Researcher: The target is a DUF309 domain-containing protein: MNEKERMEEFLTGVGQFNRREFFECHETLEHLWTNDRSPERELIQGIIQIAVGYYHYLRSNRVGALKLLTRGLARVKKFQDKTMRLNIRQFALDVESNIHSIETSQVDTFPPITIPIIEVLQD

The starting antibody Fv is: VH: QVQLVQSGSEVKKPGASVKVSCKASGYTSTAAEVSWVRQAPGQGLEWMGWISVNNKFTKYGNNLQGRVTVTTDTSTATAYMEVRSLTSDDTAVYYCARQVYTDDGISEIVWGQGTLVTVSS VL: DVVMTQSPLSLPVTLGQPASISCRSSQSLPPIDGDTYLNWFQQRPGQSPRRLIYKVSNRDSGVPDRFSGSGSGTTFTLKISRVEAEDVGIYYCMQDQPHPWTFGQGTKVEIK

The predicted pose of the binder on its target:
């Protein structure tokens, strides 16, 4: 896969994430991730895990949501801003805020959160 | 142990609406979702819609979009499903199904007893 | 929507003999966080559905060990090792991986 094709598939997955199509995002990015050998492979994996975390959140699976959001955030935090054209800092802050909200909510009053958008930066 | 008790059977005329309730009793978890599934006489199971108790997110079956509304009242542990603009094709037993997640991340599912809705002239 | 297709739709079985029901999905159901959310339900005559199997192969609480599930990708199987009279009913596969839930058409199991 050449770099143009790689970036196109990546941005397709990001678009799916931003439309809350988390199952589709997982499928698209996992296809990319499987054969990726770049340093950004772990960033892709982190985004997959965060997408799966929000997949679980929308299904009221608190345990699965916290597990996957936390794991994915830890991976995403390793990357500097603008890696793969993403506003990584803001995304990590938004996910971290969501994790905190989920962790501190009462078990029987699991409140809605604002699921973030992954901002793609201009060239 | 959670039990789901649905409201009683209903007979409706075409064009009317029906609202079926589904009350959970026993200990209830916040990691829950409620689906509504119907079964026409002699037919299979058809998913109608769903609500996440925690975030109130809903989704509906494509062939029923616009006619179905699902809601939940956390204070009474009751879920509701309303079907508008009924036709004879809506005659079915309507089930609620509540899926909860334990602290181990294992889902449990409980079904209501079913509510027969008959739509006839 | 993921279409689930069961085979056979009618399954007459001799008491004490094995039964096997196949379910095929219109698209792959790969693991999400190590799990595929493919379920099997039993509906006895006049009763609500009851889950037998979750996540492809795990028996739900109180389900006899004569029931087993297997499969991956697009092809899944429910097996009953020795059919008993109480196993009469309709069996449904269901995927809960992307919404909406989608059910197979059902397989009616009868004692012949």
């Amino acid at each position: 896969m050449n770099e143009k094709e790689r970036m196109e598939e990546f941005l397709t997955g990001v678009g799916q994430f931003n439309r809350r199509e988390f199952f589709e995002c997982h499928e698209t990015l996992e296809h990319l991730w499987t054969n990726d050998r770049s340093p950004e492979r772990e960033l892709i994996q982190g985004i997959i895990q965060i997408a799966v975390g929000y997949y679980h959140y929308l299904r009221s699976n608190r345990v699965g949501a916290l597990k996957l959001l936390t794991r994915g955030l830890a991976r995403v935090k390793k990357f500097q801003d603008k890696t793969m054209r993403l506003n990584i800092r803001q995304f990590a802050l938004d996910v971290e805020s969501n994790i905190h909200s989920i962790e501190t909510s009462q078990v029987d009053t699991f409140p809605p959160i604002t699921i973030p958008i992954i901002e793609v930066l201009q060239d | 142990q959670v039990q789901l008790v649905q409201s009683g059977s209903e007979v409706k005329k075409p064009g009317a609406s029906v609202k079926v309730s589904c009350k959970a009793s026993g200990y209830t978890s916040t990691a829950a979702e409620v689906s509504w599934v119907r079964q026409a006489p002699g037919q299979g199971l058809e998913w109608m819609g769903w609500i996440s108790v925690n975030n109130k997110f809903t989704k509906y079956g494509n062939n029923l979009q616009g006619r179905v509304t699902v809601t939940t009242d956390t204070s009474t542990a009751t879920a509701y499903m309303e079907v508008r603009s009924l036709t004879s094709d809506d005659t079915a037993v309507y089930y609620c199904a509540r899926q909860v997640y334990t602290d181990d991340g294992i889902s449990e599912i409980v079904w209501g007893q079913g509510t027969l809705v008959t739509v006839s002239s | 929507d993921v279409v689930m297709t069961q085979s056979p739709l009618s399954l007459p079985v001799t008491l004490g003999q094995p039964a096997s029901i196949s379910c095929r999905s219109s698209q792959s159901l790969p693991p999400i966080d190590g799990d595929t959310y493919l379920n099997w339900f039993q509906q006895r005559p006049g009763q609500s559905p009851r889950r037998l199997i979750y996540k492809v192969s795990n028996r739900d609480s109180g389900v006899p060990d004569r029931f087993s599930g297997s499969g991956s990708g697009t092809t899944f199987t429910l097996k009953i090792s020795r059919v008993e009279a109480e196993d009469v009913g309709i069996y449904y596969c269901m995927q809960d991986q992307p919404h909406p839930w989608t059910f197979g058409q059902g397989t009616k199991v009868e004692i012949k």

Modeller: Every structure and binding change described here is a computational prediction, not an observation.

Researcher: Numbering each chain sequentially, I'll write H: for heavy, L: for light and no prefix for the target. H:N54 rests against F110, while L:Q97 touches F23 and hydrogen-bonds through its backbone to Y55 and R59. Could H:N54D with L:Q97H boost binding?

Modeller: No, it is predicted to reduce binding, and the mutant has no reliable pose. A charge beside F110 or a rigid ring beside F23 may fit poorly, but the effects can't be separated.

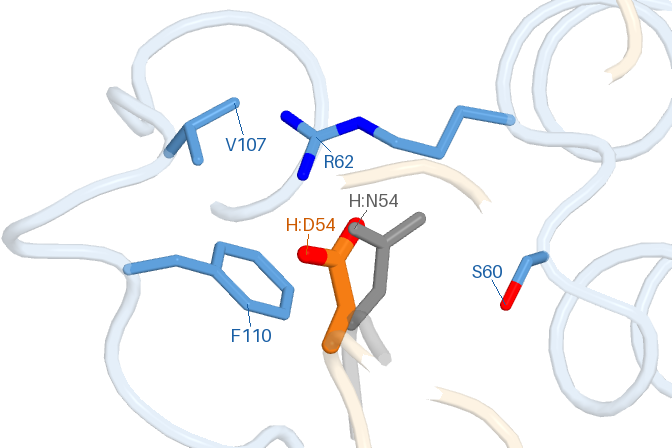
H:N54D is shown with S60, R62, V107 and F110, with the old side chain gray, the new one orange and target residues blue. Only one of the repeated predictions is pictured each time, with dashes for its possible hydrogen bonds; the text goes by what most predictions agree on, which may be fewer bonds.

Researcher: L:D96 holds R59 with a salt bridge and a hydrogen bond from its backbone. So if I introduce L:D96F, does binding go down?

Modeller: Yes, predicted binding drops, and the pose becomes uncertain. Phenylalanine cannot balance the arginine's positive charge, so losing the salt bridge is the likely cost.

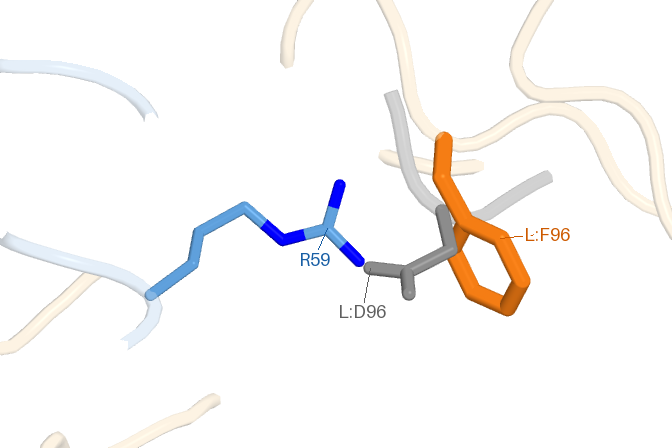
L:D96F is shown with the target's R59.

Researcher: Describe the change in predicted affinity resulting from H:S52V and L:I32S.

Modeller: H:S52 grazes L58 and S60, and L:I32 nestles against F23, V52 and Y55. Predicted affinity falls sharply, leaving no trustworthy pose. Serine is probably too small and polar for that hydrophobic patch, though the valine may also contribute.

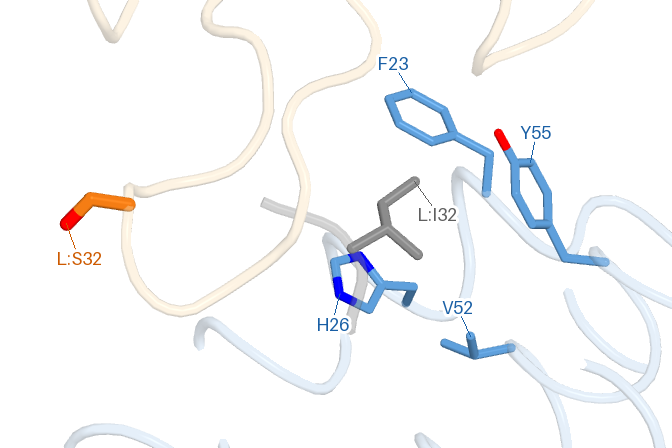
L:I32S is overlaid on the incumbent's pose, with F23, H26, V52 and Y55.

Researcher: Evaluate the effect of L:Q97R and L:P98I on affinity.

Modeller: Both original residues lie against F23, and the L:Q97 backbone bonds to Y55 and R59. Computed affinity decreases greatly, and the new contacts are unresolved. Removing proline may loosen CDR-L3, and the added arginine may repel R59.

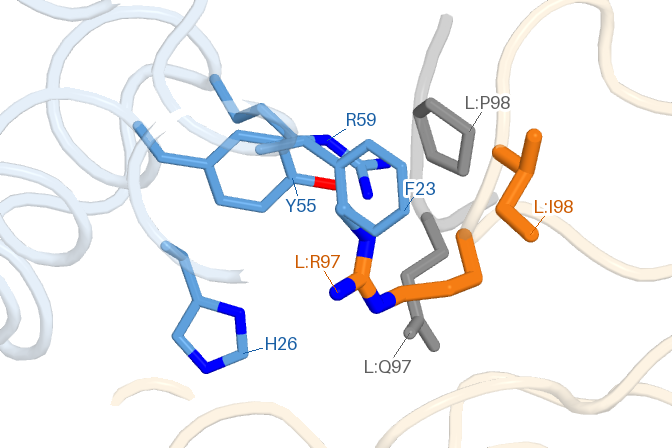
L:Q97R and L:P98I appear with F23, H26, Y55 and R59.

Researcher: H:N55 sits against Y57 and P112. Does the H:N55D mutant bind more tightly than the incumbent?

Modeller: No, about as tightly in the model. The aspartate only skims R20, Y57 and L58, while H:S29 gains a hydrogen bond to the D108 backbone. These changes may offset each other, and the starting design remains the incumbent.

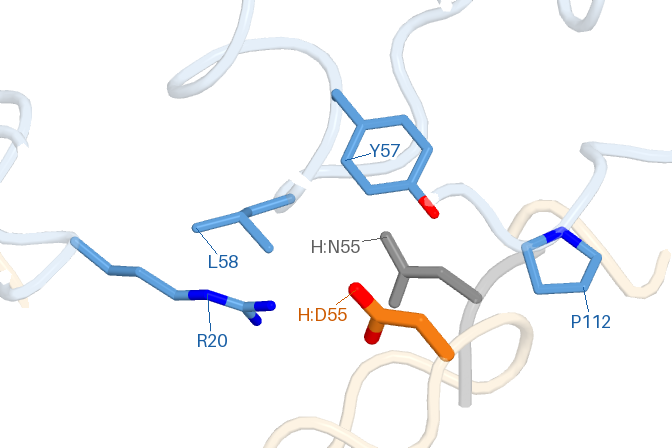
H:N55D is shown with R20, Y57, L58 and P112.

Researcher: L:P31 makes only glancing contact with H26. Could L:P31S strengthen binding?

Modeller: No, it is expected to weaken binding greatly, and no dependable pose emerges. So faint a contact doesn't explain that. Proline restricts the backbone, so it may shape CDR-L1 and position neighbouring L:I32.

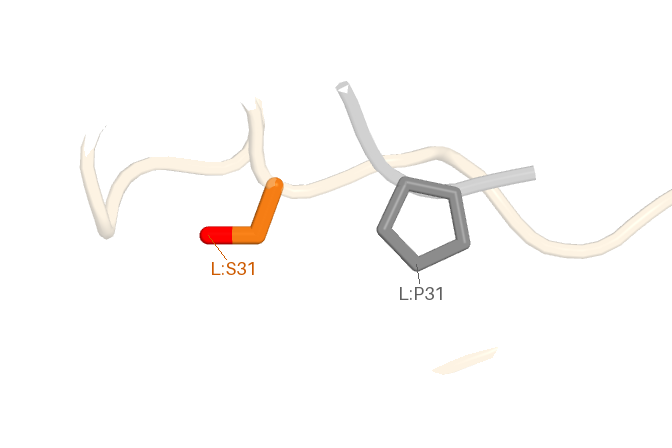
L:P31S is shown with no target residue near enough to draw.

Researcher: H:Y101 leans on N61, and L:P30 on E27. If I introduce H:Y101H and L:P30R, does binding go down?

Modeller: No, predicted binding goes up, and this mutant becomes the incumbent. H:H101 packs against R59 and N61 and hydrogen-bonds to the R59 backbone, while L:R30 just reaches E27. The compact, polar ring may suit that backbone, and arginine may favor the acidic surroundings, but neither edit can take sole credit.

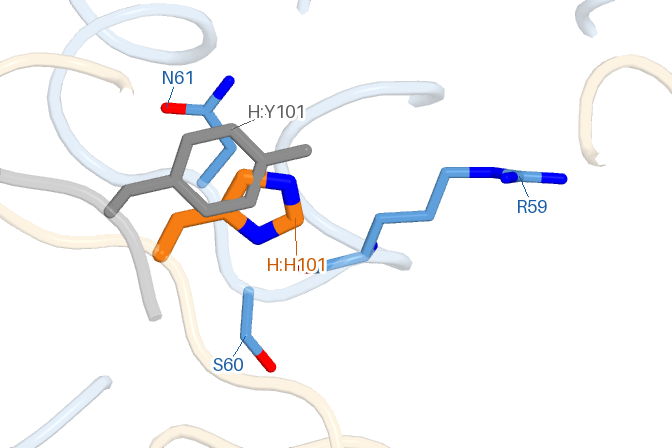
H:Y101H appears with R59, S60 and N61.

Researcher: Describe how predicted affinity changes with L:P31N and L:D96W.

Modeller: L:P31 brushes H26, and L:D96 has its salt bridge and backbone hydrogen bond to R59. Predicted affinity falls steeply, with no settled pose. As with the earlier edits at these positions, a looser loop and a lost charge pair are plausible causes.

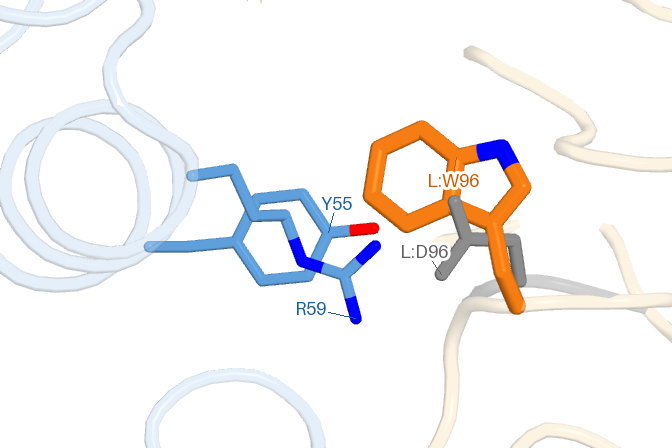
L:D96W is overlaid on the incumbent's pose, with Y55 and R59.

Researcher: Evaluate the effect of H:S52I and L:Y37E on affinity.

Modeller: H:S52 lightly touches L58 and S60, as L:Y37 does Y55 and H56. Modelled affinity decreases greatly. The pose shifts, with H:I52 against R59 and L:E37 lacking a stable partner. New contacts form, including a salt bridge from H:K59 to E24, but H:A32 loses its bond to S60, H:N54 leaves F110 and L:I32 leaves F23. The added bulk or charge may force a poorer fit.

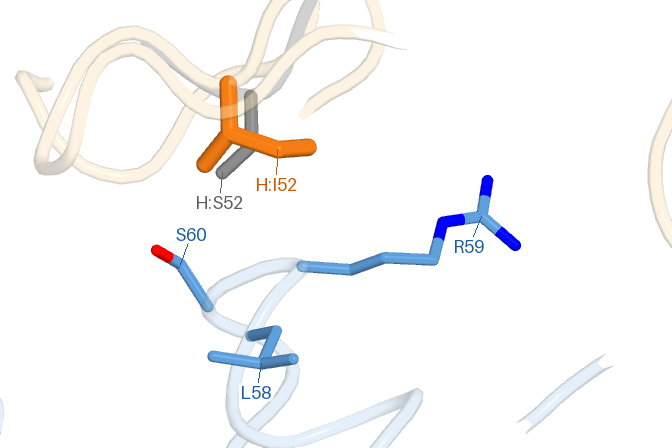
H:S52I appears with L58, R59 and S60, with the old binder overlaid on the new pose.

Researcher: L:H99 lies against R59 and hydrogen-bonds to it. Does the L:H99F mutant bind more tightly than the incumbent?

Modeller: Yes, it is predicted to bind more tightly, and the edit is kept. L:F99 itself only grazes E24, so the benefit may be indirect. H:D103 gains a salt bridge to R62, L:R30 settles against E27 and L:Y37 against Y55, although L:Q97 loses its backbone bond to Y55.

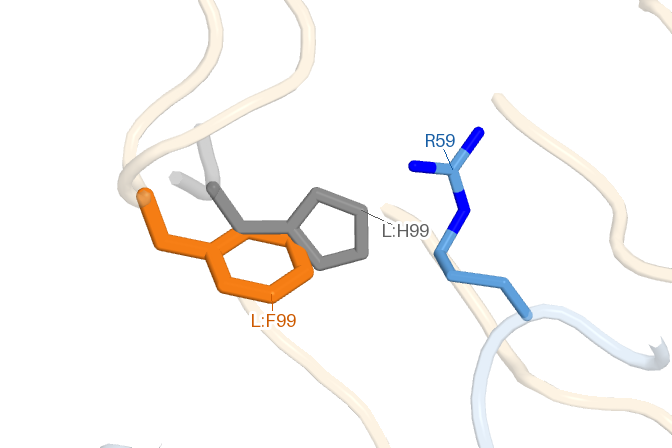
L:H99F is shown with the target's R59.

Researcher: H:A31 touches F110, and the H:A32 backbone hydrogen-bonds to S60. Could H:A31S with H:A32K boost binding?

Modeller: No, the pair is predicted to reduce it. H:K32 keeps the backbone bond and lies against S60, but H:S31 has no lasting contact, and the salt bridge from H:D103 to R62 disappears. Serine may suit F110 less well than alanine does, and lysine may disturb nearby charge pairing.

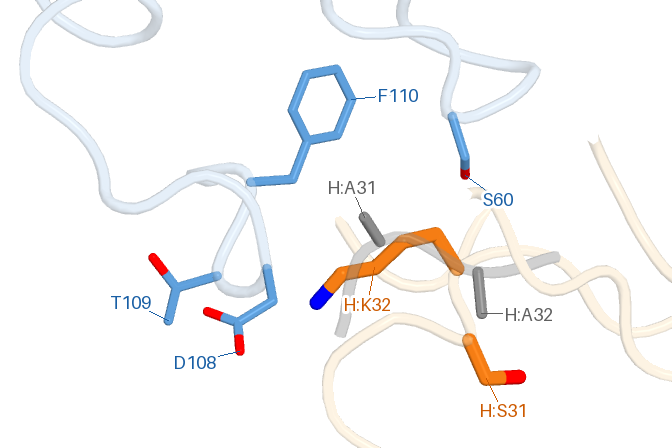
H:A31S and H:A32K appear with S60, D108, T109 and F110.

Researcher: H:S29 now hydrogen-bonds to the D108 backbone, and H:V100 has no consistent target contact. If I introduce H:S29I and H:V100Y, does binding go down?

Modeller: No, computed binding goes up, and both edits join the incumbent. H:I29 has no stable contact and H:Y100 just brushes S60. However, the H:E33 backbone now bonds to S60, and H:H101 bonds to the S60 backbone through its side chain and backbone. H:D103 leaves V63, and L:R30 loses a salt bridge to E30. The pair may seat the heavy-chain loops better around S60.

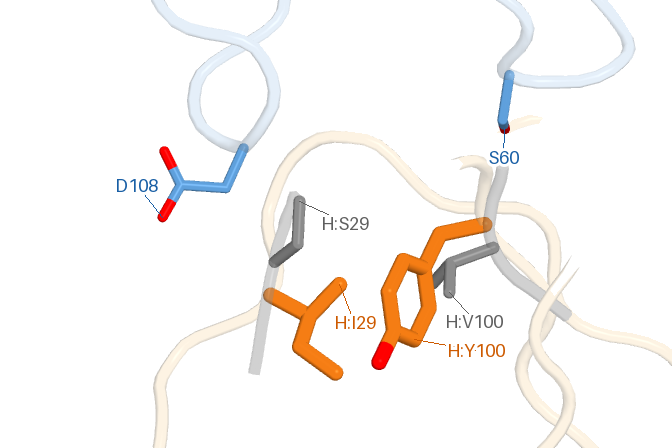
H:S29I and H:V100Y appear with S60 and D108.

Researcher: Describe the change in predicted affinity from H:T30V and H:S52R.

Modeller: H:T30 hydrogen-bonds to the D108 backbone, and H:S52 now rests on L58 and bonds to its backbone. Predicted affinity falls sharply, and the pose is unresolved. Both edits remove a bonding hydroxyl, and arginine probably crowds the site too.

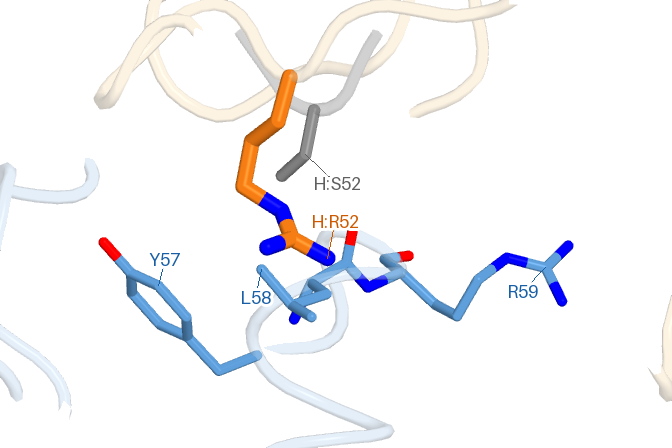
H:S52R is overlaid on the incumbent's pose, with Y57, L58 and R59.

Researcher: Evaluate the effect of H:S52L and L:W101D on affinity.

Modeller: H:S52 has that same hold on L58, and L:W101 lies against R59. Expected affinity decreases greatly, without a reliable pose. Leucine cannot replace serine's hydrogen bond, and aspartate, despite its complementary charge, lacks tryptophan's broad face. Either loss could be responsible.

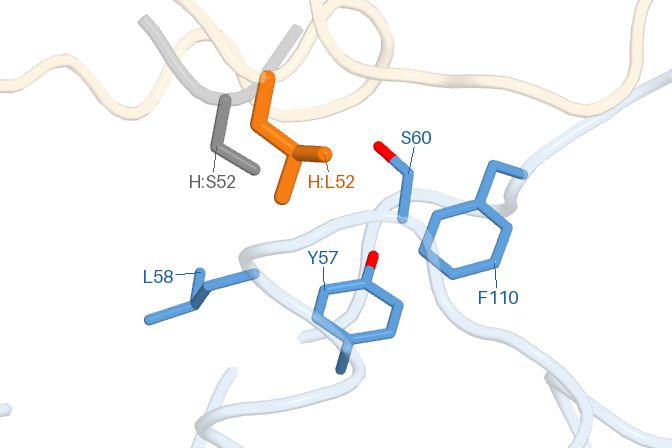
H:S52L is shown with Y57, L58, S60 and F110.

Researcher: L:I32 fits among F23, H26, V52 and Y55, while L:W101 flanks R59. Does the mutant with L:I32M and L:W101F bind more tightly than the incumbent?

Modeller: No, less tightly in the model. Both new residues keep those partners, but L:D33 loses its contact with V52 and its packing and hydrogen bond with H56. Gains elsewhere, including a restored salt bridge from L:R30 to E30, apparently don't compensate. Altered side-chain shape may displace L:D33.

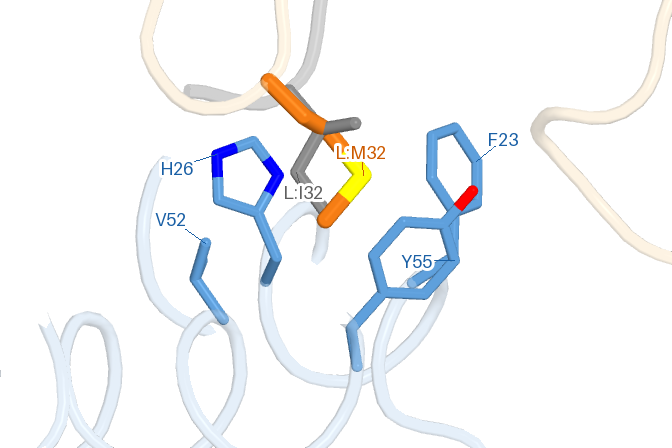
L:I32M appears with F23, H26, V52 and Y55.

Researcher: L:D33 touches V52, H56 and L68, and hydrogen-bonds to H56. Could L:D33L boost binding?

Modeller: No, it is predicted to reduce binding greatly. Leucine still meets H56 and L68, but loses V52 and the hydrogen bond. H:D103 regains V63, yet L:I32 leaves H26, L:Y37 leaves Y55 and H:H101 loses its side-chain bond to S60. This site probably needs a polar group despite its hydrophobic neighbours.

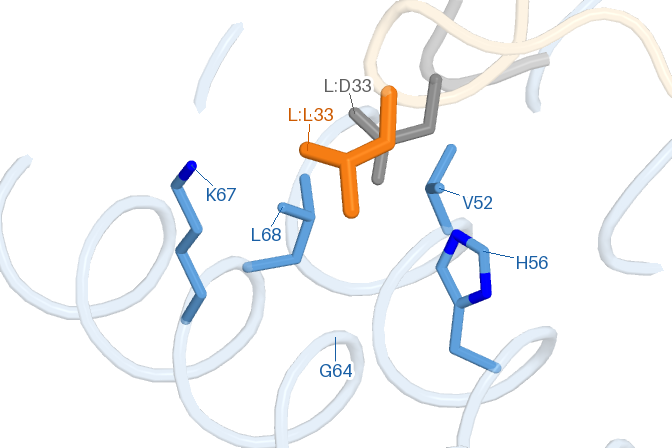
L:D33L is shown with V52, H56, G64, K67 and L68.

Researcher: Which design comes out best overall?

Modeller: The one carrying H:S29I, H:V100Y, H:Y101H, L:P30R and L:H99F. It is predicted to bind far better than the start, with a confidently modelled interface. Its sequence is: VH: QVQLVQSGSEVKKPGASVKVSCKASGYTITAAEVSWVRQAPGQGLEWMGWISVNNKFTKYGNNLQGRVTVTTDTSTATAYMEVRSLTSDDTAVYYCARQYHTDDGISEIVWGQGTLVTVSS VL: DVVMTQSPLSLPVTLGQPASISCRSSQSLRPIDGDTYLNWFQQRPGQSPRRLIYKVSNRDSGVPDRFSGSGSGTTFTLKISRVEAEDVGIYYCMQDQPFPWTFGQGTKVEIK

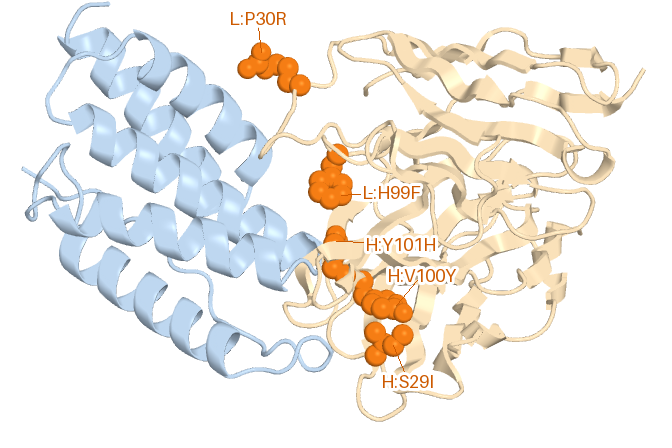
The final complex shows the target in pale blue, the binder in pale orange and side chains that differ from the start as orange spheres.

Researcher: What does this target want from a binder?

Modeller: The predictions favor a close grip on L58 through R62. R59 is surrounded by acidic H:E33 and L:D96 and aromatic L:Y37 and L:W101. H:S52 and H:H101 hydrogen-bond to the target backbone along this stretch, and H:D103 pairs with R62.

On one side, they favor branched, hydrophobic L:I32 against F23, V52 and Y55, flanked by proline at L:31 and aspartate at L:33 for H56, with L:R30 meeting E27. On the other, they favor the H:T30 hydroxyl at D108 and small, nonpolar H:A31 at F110. L:F99, and H:I29 together with H:Y100, seem to help indirectly.

The clearest things to avoid are losing L:P31 and replacing L:D33 or L:D96 with hydrophobic residues. Larger side chains at H:52 and substitutions at L:32, L:97 and L:101 also fare poorly, though always alongside another edit, so those warnings are less certain.